# Design review: a nanobody against the sporulation protein YqfC

## The target and the starting pose

The target was YqfC, a sporulation protein from *Laceyella*; the sequence used may be one domain of it. The binder was a nanobody, a single antibody domain that reaches its target mainly through three loops, CDR1, CDR2 and CDR3. Both chains are numbered sequentially from their first residue.

Target sequence: MRKWASDFFDLPADVTQELPRVEMLGSSQCLVENIRDVERFEPQQLTLKLTQGRLSIRGQSLNIKTITPGMILIEGQIHSLSYEE

Starting design: DVQLQESGGGSVQAGGSLTLSCTASGLTDDDDLMGWYRQAPGKERELIATIELDGETWYKDSVQGRFIITRDNTGDNTKSTVTLQMNRLKPEDTAVYYCNTIEESSNPGTWGQGTRVTVSS

Co-folded model of the target and the binder:
């Protein structure tokens, strides 16, 4: 399992809300923190439940590289990210 | 090629327990993350639990606290036994349950035949 180059970030956000944080490595990897659930998991789309709303990640050959409570590392060809209600 | 066999399904009353088992073979270094999925009638297959080679787990909210995924690997990591202990079962847990590596889940040819779980009220 590959770790991110930085496992710790200074966050200025309001910790009580646990805001989602999205980090991209180009268009090939996407780390999303503070997720609540995986609602949809397909090669062309992952839908992640957030504290409020959803994050939809669309692309091709998408897959989950790692998932732990509150964090998911997605790899593939990432075409778009959309916040949805 | 990865080979998957599920077992342990059956019929139980609501509130009951079942233990599912999965034997996986043909694993490679890219197959660290194993998962259980389920498909209810008329629904799409959904990922419900995962376990890493080192034992770290994740659970979908609908099963968190009721299901326990565990994993036993041989020393040669090409084979794995993954178990899903299901407690306090509800009628909405009725489904065919599948295991797979997360890496191979997009390949239609790797899925096993699954094991059916029926929970009656």
């Amino acid at each position: 399992m590959r770790k991110w180059a930085s496992d710790f970030f200074d966050l200025p956000a309001d910790v009580t809300q646990e805001l989602p944080r999205v980090e991209m490595l180009g268009s090939s990897q996407c780390l999303v923190e503070n997720i609540r659930d995986v609602e949809r998991f397909e090669p062309q789309q992952l839908t992640l439940k957030l504290t409020q709303g959803r994050l939809s990640i669309r692309g091709q050959s998408l897959n989950i590289k790692t998932i732990t409570p509150g964090m998911i590392l997605i790899e593939g060809q990432i075409h778009s990210l959309s916040y949805e209600e | 090629d990865v080979q998957l066999q599920e077992s342990g399904g059956g019929s139980v009353q609501a509130g009951g327990s079942l233990t599912l088992s999965c034997t996986a073979s043909g694993l490679t270094d890219d197959d660290d993350l194993m998962g259980w999925y389920r498909q209810a009638p008329g629904k799409e297959r959904e990922l419900i639990a995962t376990i890493e080679l080192d034992g770290e787990t994740w659970y979908k909210d609908s099963v968190q606290g009721r299901f326990i995924i565990t994993r036993d690997n041989t020393g040669d990591n090409t084979k794995s036994t993954v178990t899903l202990q299901m407690n306090r079962l509800k009628p909405e847990d009725t489904a065919v349950y599948y295991c797979n590596t997360i890496e191979e889940s997009s390949n239609p040819g790797t899925w096993g035949q699954g094991t059916r779980v029926t929970v009656s009220s």

Nothing here was measured: the structures, and the effect of every sequence change, were inferred from a structure prediction model's own confidence in the interface.

The modelled site on the target was made of neighboring strands, D37 to E42 and N63 to T68, with P43, L62 and P69 in the loops beside them. It mixed greasy side chains (V38, F41, I64, I67) with charged ones (D37, R40, E42, K65).

The starting nanobody laid CDR2 along the outer part of this surface. Its T50 sat on I67, E56 on T68, and W58 across V38, I67 and T68. Next to CDR2, the framework residue K60 formed a salt bridge with target D37, while binder D61 put a like charge near that same aspartate. CDR3 covered the other end: I102 rested on F41 and its backbone hydrogen-bonded to N63, and S106 touched P43. Binder E44 sat close to target E42, another pairing of like charges.

## CDR3 at the F41 end

The first step changed two CDR3 positions together, I102H + S106F. The pair was strongly disfavored by the calculation, and the parent sequence stayed as it was. I102 had supplied a greasy contact to F41, and S106 a small one to P43. With both replaced, the model no longer settled on a placement, so there were no new contacts to compare. Histidine is more polar than isoleucine and may have suited F41 less well, but the step could not separate the two substitutions.

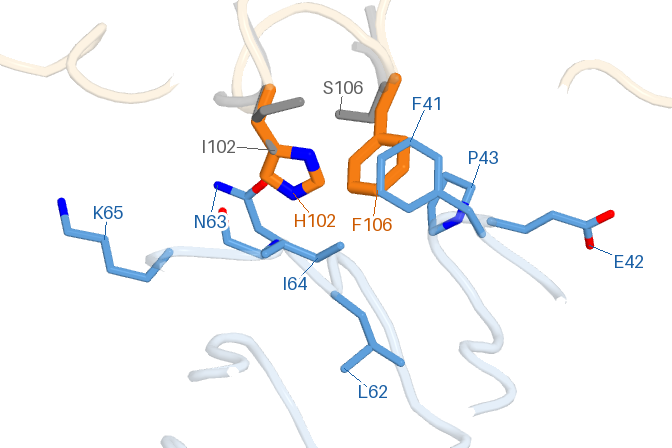
Close-up of I102H + S106F near target residues F41, P43 and N63, with the old side chains in gray, the new ones in orange and the target in blue. In every panel, a dashed line is a polar contact in that particular model; the text follows the consensus of the predictions, so the two can differ.

## CDR2 and CDR1 over the I64 to T68 strand

The next step combined L33F in CDR1 with T57S + W58P in CDR2. Computed binding went down sharply, and none of the three was kept. In the parent sequence, W58 lay across V38, I67 and T68, while L33 and T57 made only light contact, L33 with I64, K65 and I67 and T57 with T68 and P69. The variant had no dependable pose. Loss of the broad aromatic surface of W58 is a plausible cause, though L33F and T57S were not tested apart from it.

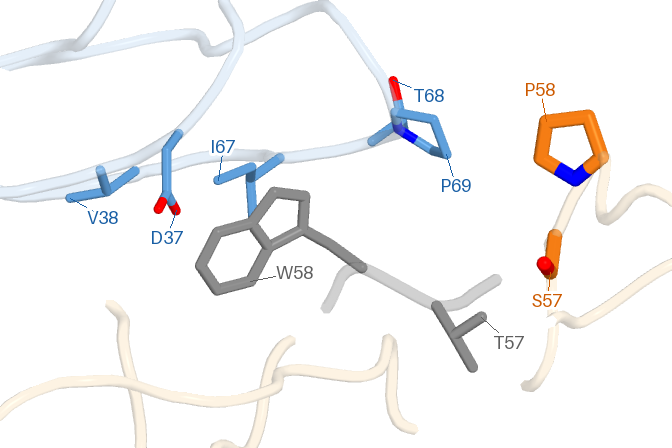
Close-up of W58P + T57S, laid onto the earlier design's pose, near target residues V38, I67, T68 and P69.

T50F + W58Y followed, both in CDR2. This too was expected to be a much weaker binder, and the parent sequence was unchanged. T50 was a small residue sitting on I67, next to the area covered by W58. The substitutions made one side chain much larger and the other somewhat smaller, and again the model could not place the nanobody with confidence. A poor fit in size is the likeliest reading, but which residue caused it remains open.

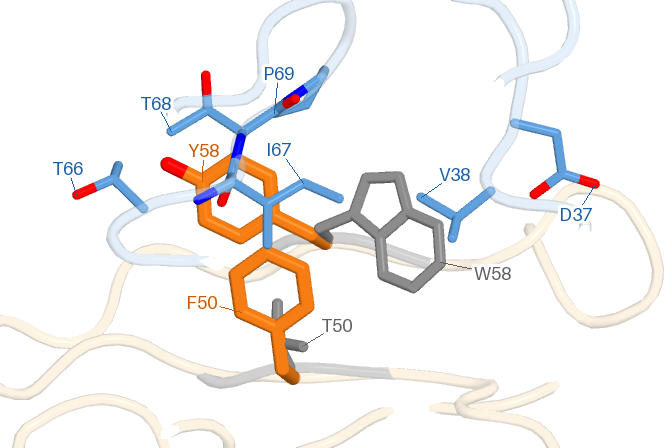
Close-up of W58Y + T50F, laid onto the earlier design's pose, near target residues V38, I67 and T68.

L33V was then tried alone. It was a far poorer predicted binder, so L33 stayed. The leucine had only grazed I64, K65 and I67, yet exchanging it for the shorter valine was enough to cost the model its confident pose. Valine's shorter reach may have mattered, but contacts this light do not account for so large a drop.

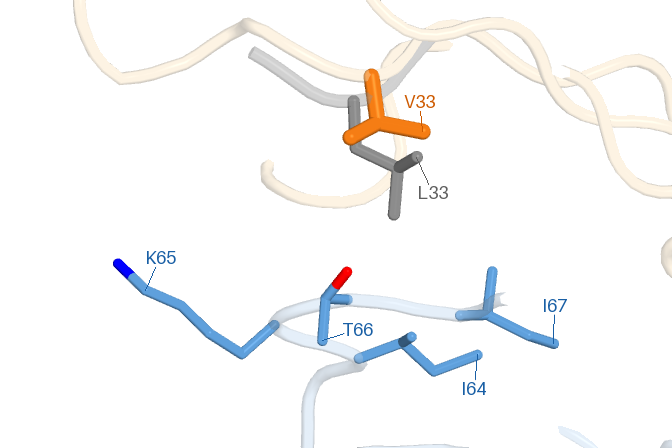
Close-up of L33V in CDR1 near target residues I64, K65 and I67.

## CDR3 and the acidic residues around it

I102G removed the isoleucine side chain from CDR3 altogether. Computed binding held about level, and the substitution was not carried forward. The packing on F41 and the backbone hydrogen bond to N63 were gone, leaving G102 in slight contact with N63 and I64, and S106 came away from P43. In exchange, L33 packed on I64 and I67, and the framework residue Y37 packed on F41. These new greasy contacts probably offset the lost ones.

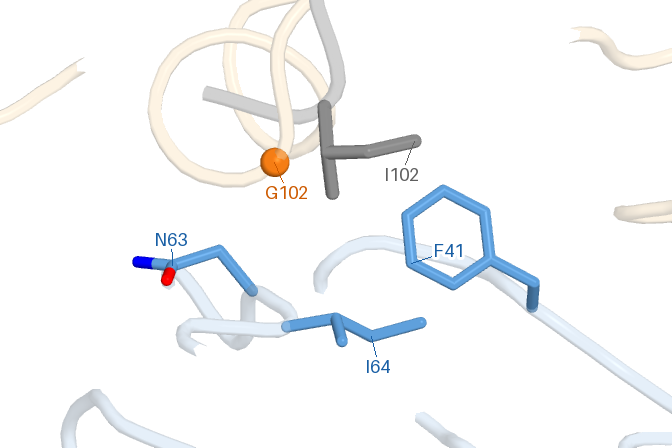
Close-up of I102G in CDR3 near target residues F41, N63 and I64.

D30N + E104S exchanged two acidic residues for neutral ones, the first in CDR1 and the second in CDR3. The calculation saw essentially no difference, and the parent sequence was retained. Neither position had a steady contact with the target before or after, which fits the flat result.

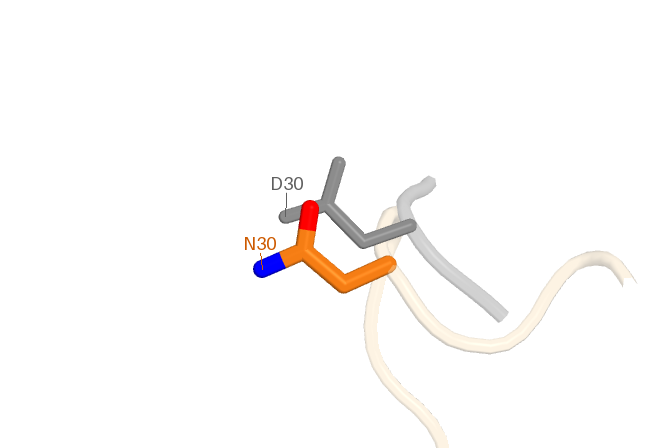
Close-up of D30N in CDR1, where no target residue lies close enough to be drawn.

E52Q + E103A + E104Q also removed acidic side chains, one from CDR2 and two from CDR3. This combination was a better predicted binder, and all three substitutions entered the parent sequence. The direct contacts hardly moved: Q52 still brushed T66 and I67, now reaching T68 as well, A103 still grazed N63, and Q104 had no steady partner. Less negative charge near a site that contains D37 and E42 may have helped, but the contacts do not prove it, and the three were never separated.

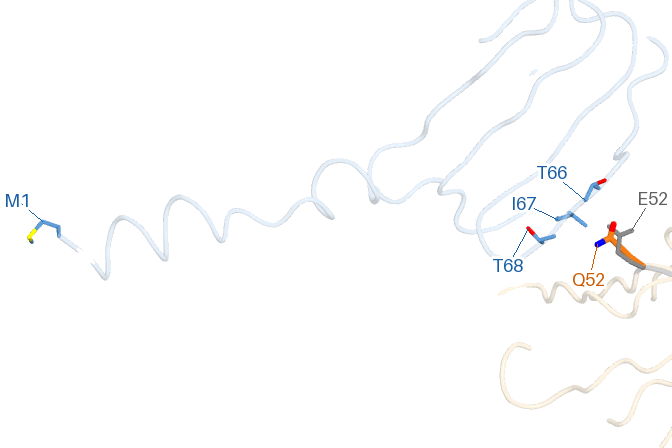
Close-up of E52Q in CDR2 near target residues T66, I67 and T68.

The next step returned to L33 and CDR3 with L33F + I102Y + S106D. It was strongly disfavored, and the parent sequence stood. This time the model did show contacts, and there were plenty. F33 packed on I64 and I67. Y102 spread over F41, E42, P43, L62 and I64, and its side chain hydrogen-bonded to the backbone of E42 and L62. D106, however, was set against E42 as well as P43, and T50 moved from I67 to F41. Placing an aspartate beside a glutamate is an unfavorable pairing and may have contributed, although the larger F33 and Y102 changed at the same time.

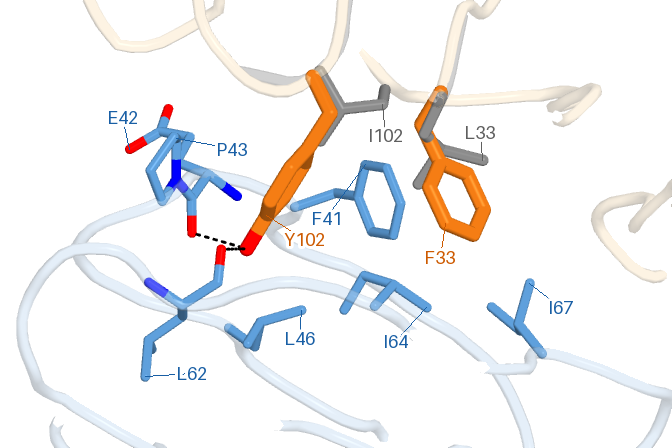
Close-up of I102Y + L33F, with the old binder laid onto the new pose, near target residues F41, E42, L62 and I64.

## CDR2 at the T68 edge

E56H + T57W + W58I rebuilt three consecutive CDR2 residues. Computed binding fell heavily, and nothing was carried forward. In the parent sequence, E56 packed on T68, T57 lightly touched T68 and P69, and W58 covered V38, I67 and T68. The variant gave no reliable placement. Isoleucine is greasy but lacks tryptophan's wide, flat ring, which could explain part of the fall; the new tryptophan at 57 did not make up for it.

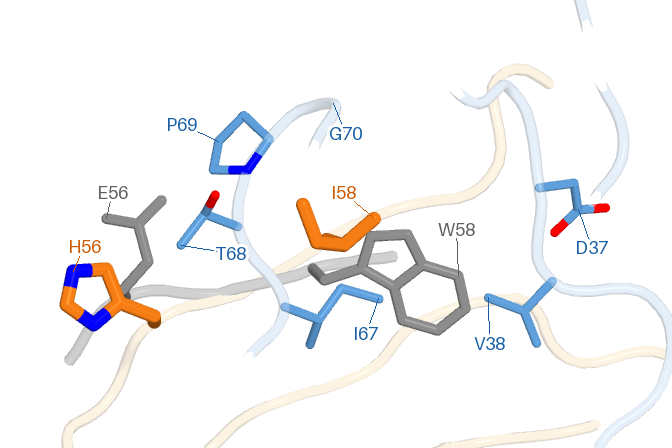
Close-up of W58I + E56H in CDR2 near target residues V38, I67, T68 and P69.

## The tip of CDR3 around F41 and P43

S106F was now tested without any companion. It was favored by the calculation and joined the parent sequence. The serine had touched only P43, whereas the phenylalanine packed on F41, E42 and P43, and neighboring S105 also came to rest on F41. A large aromatic side chain probably suited this partly greasy patch better than a small polar one.

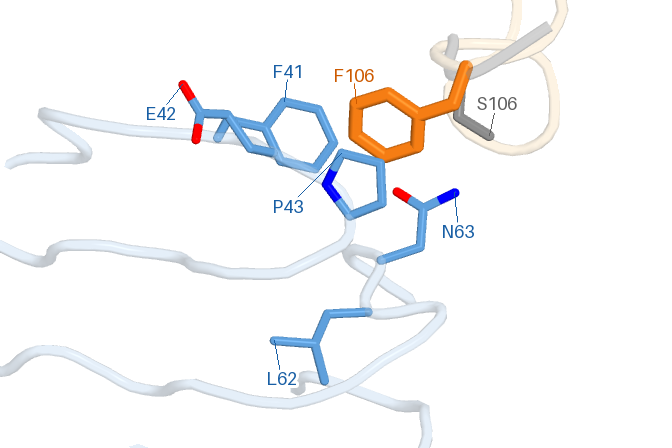
Close-up of S106F in CDR3 near target residues F41, E42 and P43.

F106I kept the position greasy but took away the ring. It was expected to be a weaker binder, by a plain margin though not a drastic one, and F106 was retained. I106 packed on F41, P43 and N63 but no longer on E42, while S105 and the framework residue L47 both lost their contact with F41. The smaller, non-aromatic side chain probably covered the area around F41 less fully.

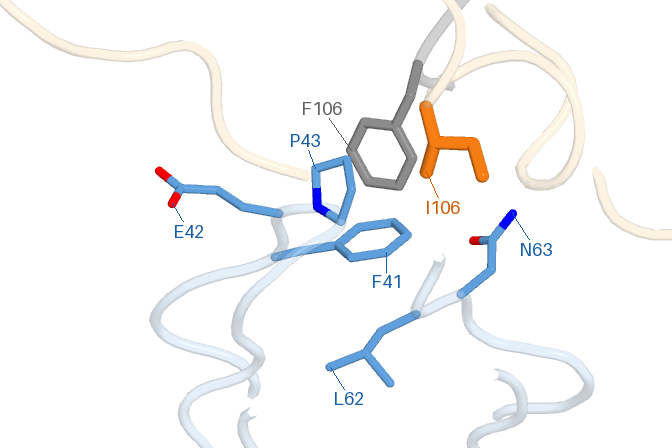
Close-up of F106I in CDR3 near target residues F41, E42, P43 and N63.

S105M enlarged the residue just before it. Computed binding went down by a wide margin, and the serine stayed. Both S105 and M105 packed on F41, so the contacts do not explain the result. Crowding by the longer side chain is possible, but no more than that.

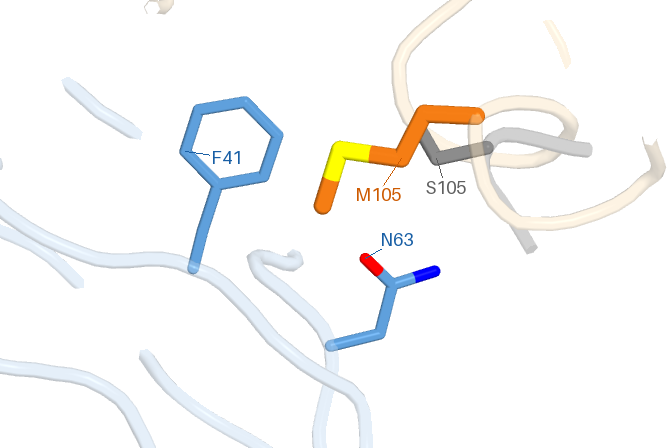
Close-up of S105M in CDR3 near target residues F41 and N63.

E56L + A103G + F106P touched CDR2 once and CDR3 twice. The result was a much poorer predicted binder, and the parent sequence remained in place. L56 still packed on T68, and G103 gained a backbone hydrogen bond to N63. P106, by contrast, had no steady contact where F106 had packed on F41, E42 and P43. I102 also lost its backbone hydrogen bond to N63, and W58 its packing on T68. The missing phenylalanine is the most visible loss, but the step did not isolate it.

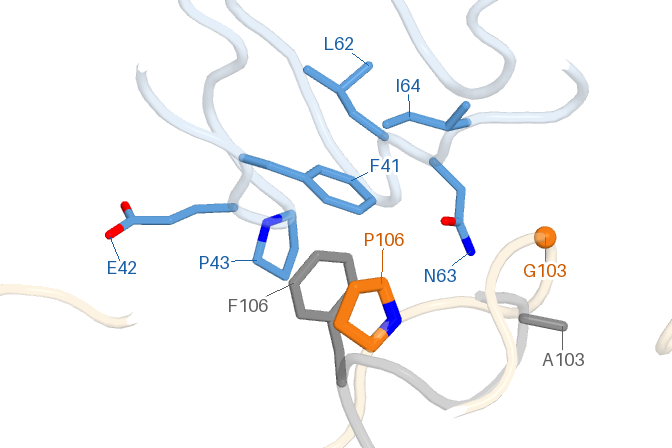
Close-up of F106P + A103G in CDR3 near target residues F41, E42, P43 and N63.

I102G + S105M brought together two substitutions that had each been tried alone. The pair was a better predicted binder, and both became part of the parent sequence. G102 formed backbone-to-backbone hydrogen bonding with I64, and M105 packed on both F41 and I64. In CDR1, the backbones of D29 and D30 now hydrogen-bonded to K65 and N63, and L33 packed on I64. Some contacts were given up, among them L47 on F41 and W58 on V38, and D61 no longer sat near D37. Removing the isoleucine side chain may have made room for the methionine, which would fit the poor result for S105M beside I102.

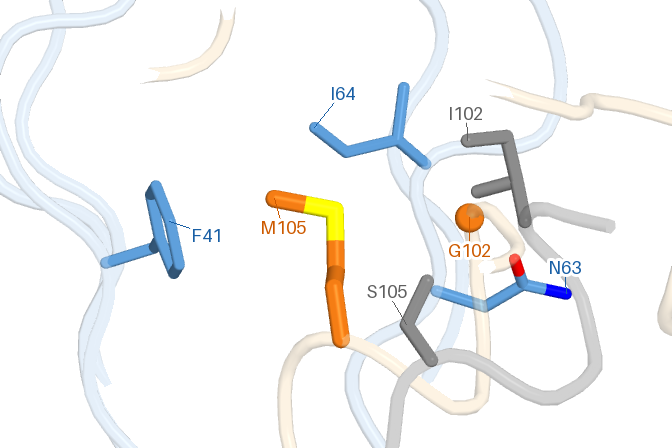
Close-up of I102G + S105M in CDR3 near target residues F41, N63 and I64.

## The loops around the N63 to I67 strand

T57Q lengthened a polar CDR2 side chain at the edge of the site. Computed binding was essentially unmoved, and T57 was kept. The threonine had lightly touched I67, T68 and P69; the glutamine only grazed P69. A polar residue in such slight contact probably had little to gain or lose.

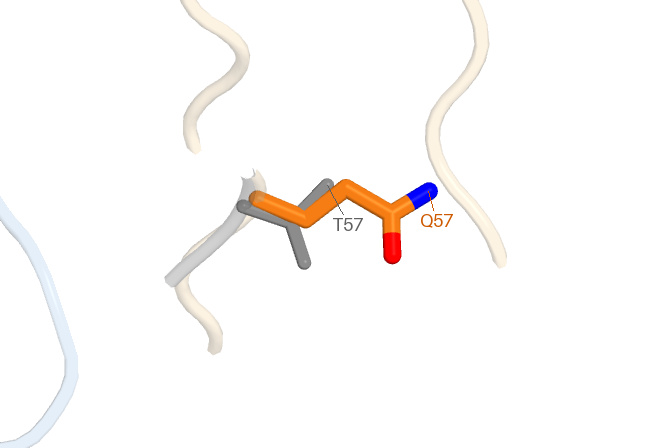
Close-up of T57Q in CDR2, where no target residue lies close enough to be drawn.

G102S added a small polar side chain at the CDR3 glycine. The calculation strongly disfavored it, and G102 stayed. On paper the serine gained, since its side chain hydrogen-bonded to N63 and to the backbone of I64, and F106 packed on E42 and P43. But the backbone hydrogen bonds from D29 to K65 and from D30 to N63 disappeared, as did the packing of L47 on V38. Even a small side chain may have been too much in this close approach.

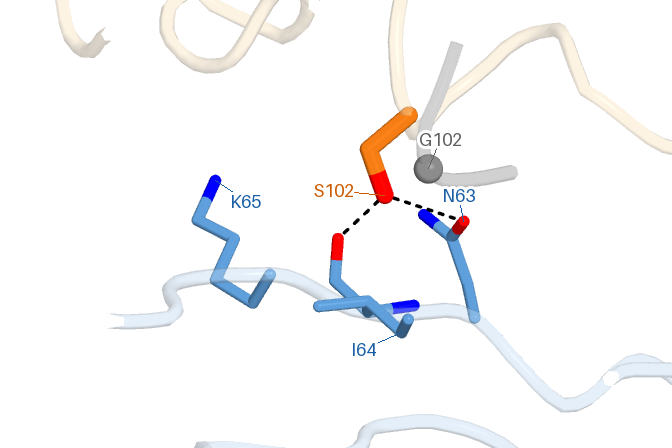
Close-up of G102S in CDR3 near target residues N63, I64 and K65.

L33Y + E56V changed CDR1 and CDR2 together. It was expected to be a far weaker binder, and neither substitution was kept. Y33 hydrogen-bonded through its side chain to the backbone of I64 and packed on I64 and K65, but gave up the leucine's contact with I67. V56 still packed on T68. The D29 and D30 backbone hydrogen bonds were lost, as was the salt bridge between binder E44 and target R40, and D61 was again close to D37. The larger, more polar tyrosine probably fitted poorly where leucine had lain, though E56V cannot be excluded.

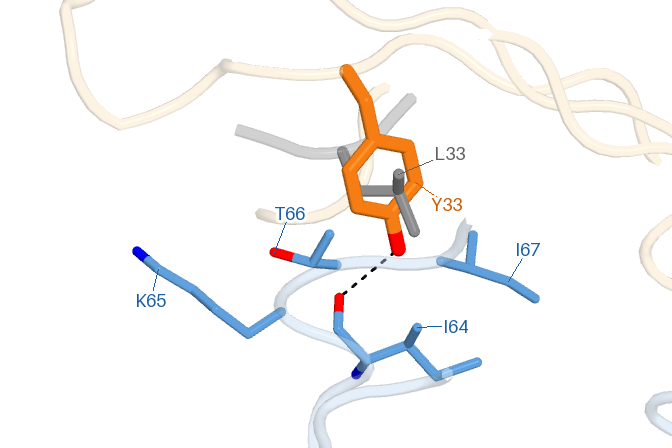
Close-up of L33Y in CDR1 near target residues I64, K65 and I67.

## The final design

The best design overall was the parent sequence left after these steps. It carried E52Q, I102G, E103A, E104Q, S105M and S106F, and its computed binding was far better than that of the starting design.

Final design: DVQLQESGGGSVQAGGSLTLSCTASGLTDDDDLMGWYRQAPGKERELIATIQLDGETWYKDSVQGRFIITRDNTGDNTKSTVTLQMNRLKPEDTAVYYCNTGAQMFNPGTWGQGTRVTVSS

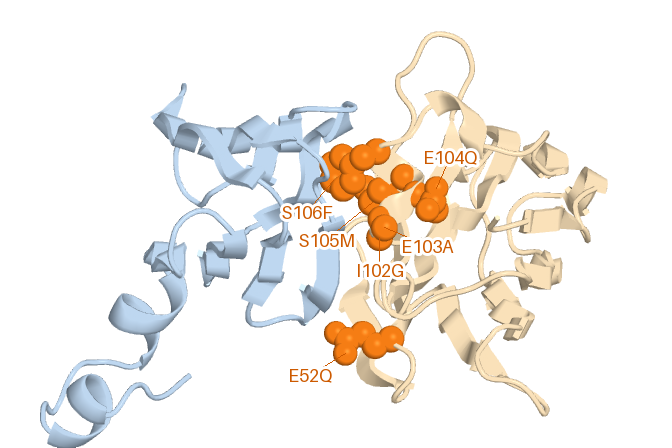
The whole final complex, with the target in pale blue, the binder in pale orange and the side chains that differ from the start shown as orange spheres.

## What this target wants from a binder

The predictions favor a greasy center with well-placed charges around it. At the center, L33 packed on I64 and I67, and M105 on F41 and I64. F106 lay over L46, L62, N63 and I64 in the final pose. Leucine is the safest choice at 33: valine alone was strongly disfavored, and phenylalanine and tyrosine fared badly in combinations. At 106, phenylalanine beat serine and isoleucine in direct comparisons; proline and aspartate appeared only in combinations that did poorly.

Positions 102 and 105 should be designed together. Glycine at 102 was neutral by itself in the starting design, and methionine at 105 was harmful beside I102, yet the pair was favored. Once M105 was present, even serine at 102 was costly.

In CDR2, the predictions support keeping W58 over I67 and T68, and the small T50 on I67. Their replacements always came with other changes, so the evidence is suggestive only. The same holds for E56 on T68. T57 tolerated glutamine and seems to matter less.

For charge, K60 paired with D37, E44 with R40, and D32 with K65. These pairs were never tested by substitution, but they are sensible to keep. Extra acidic residues near D37 and E42 are best avoided. Neutral side chains at 52, 103 and 104 were favored as a group, with no evidence as to which mattered most.

Finally, added contacts are a poor guide on their own. Several variants gained hydrogen bonds or packing and were still disfavored, often as contacts elsewhere were lost. A new side chain here should be judged by whether the whole pose survives it.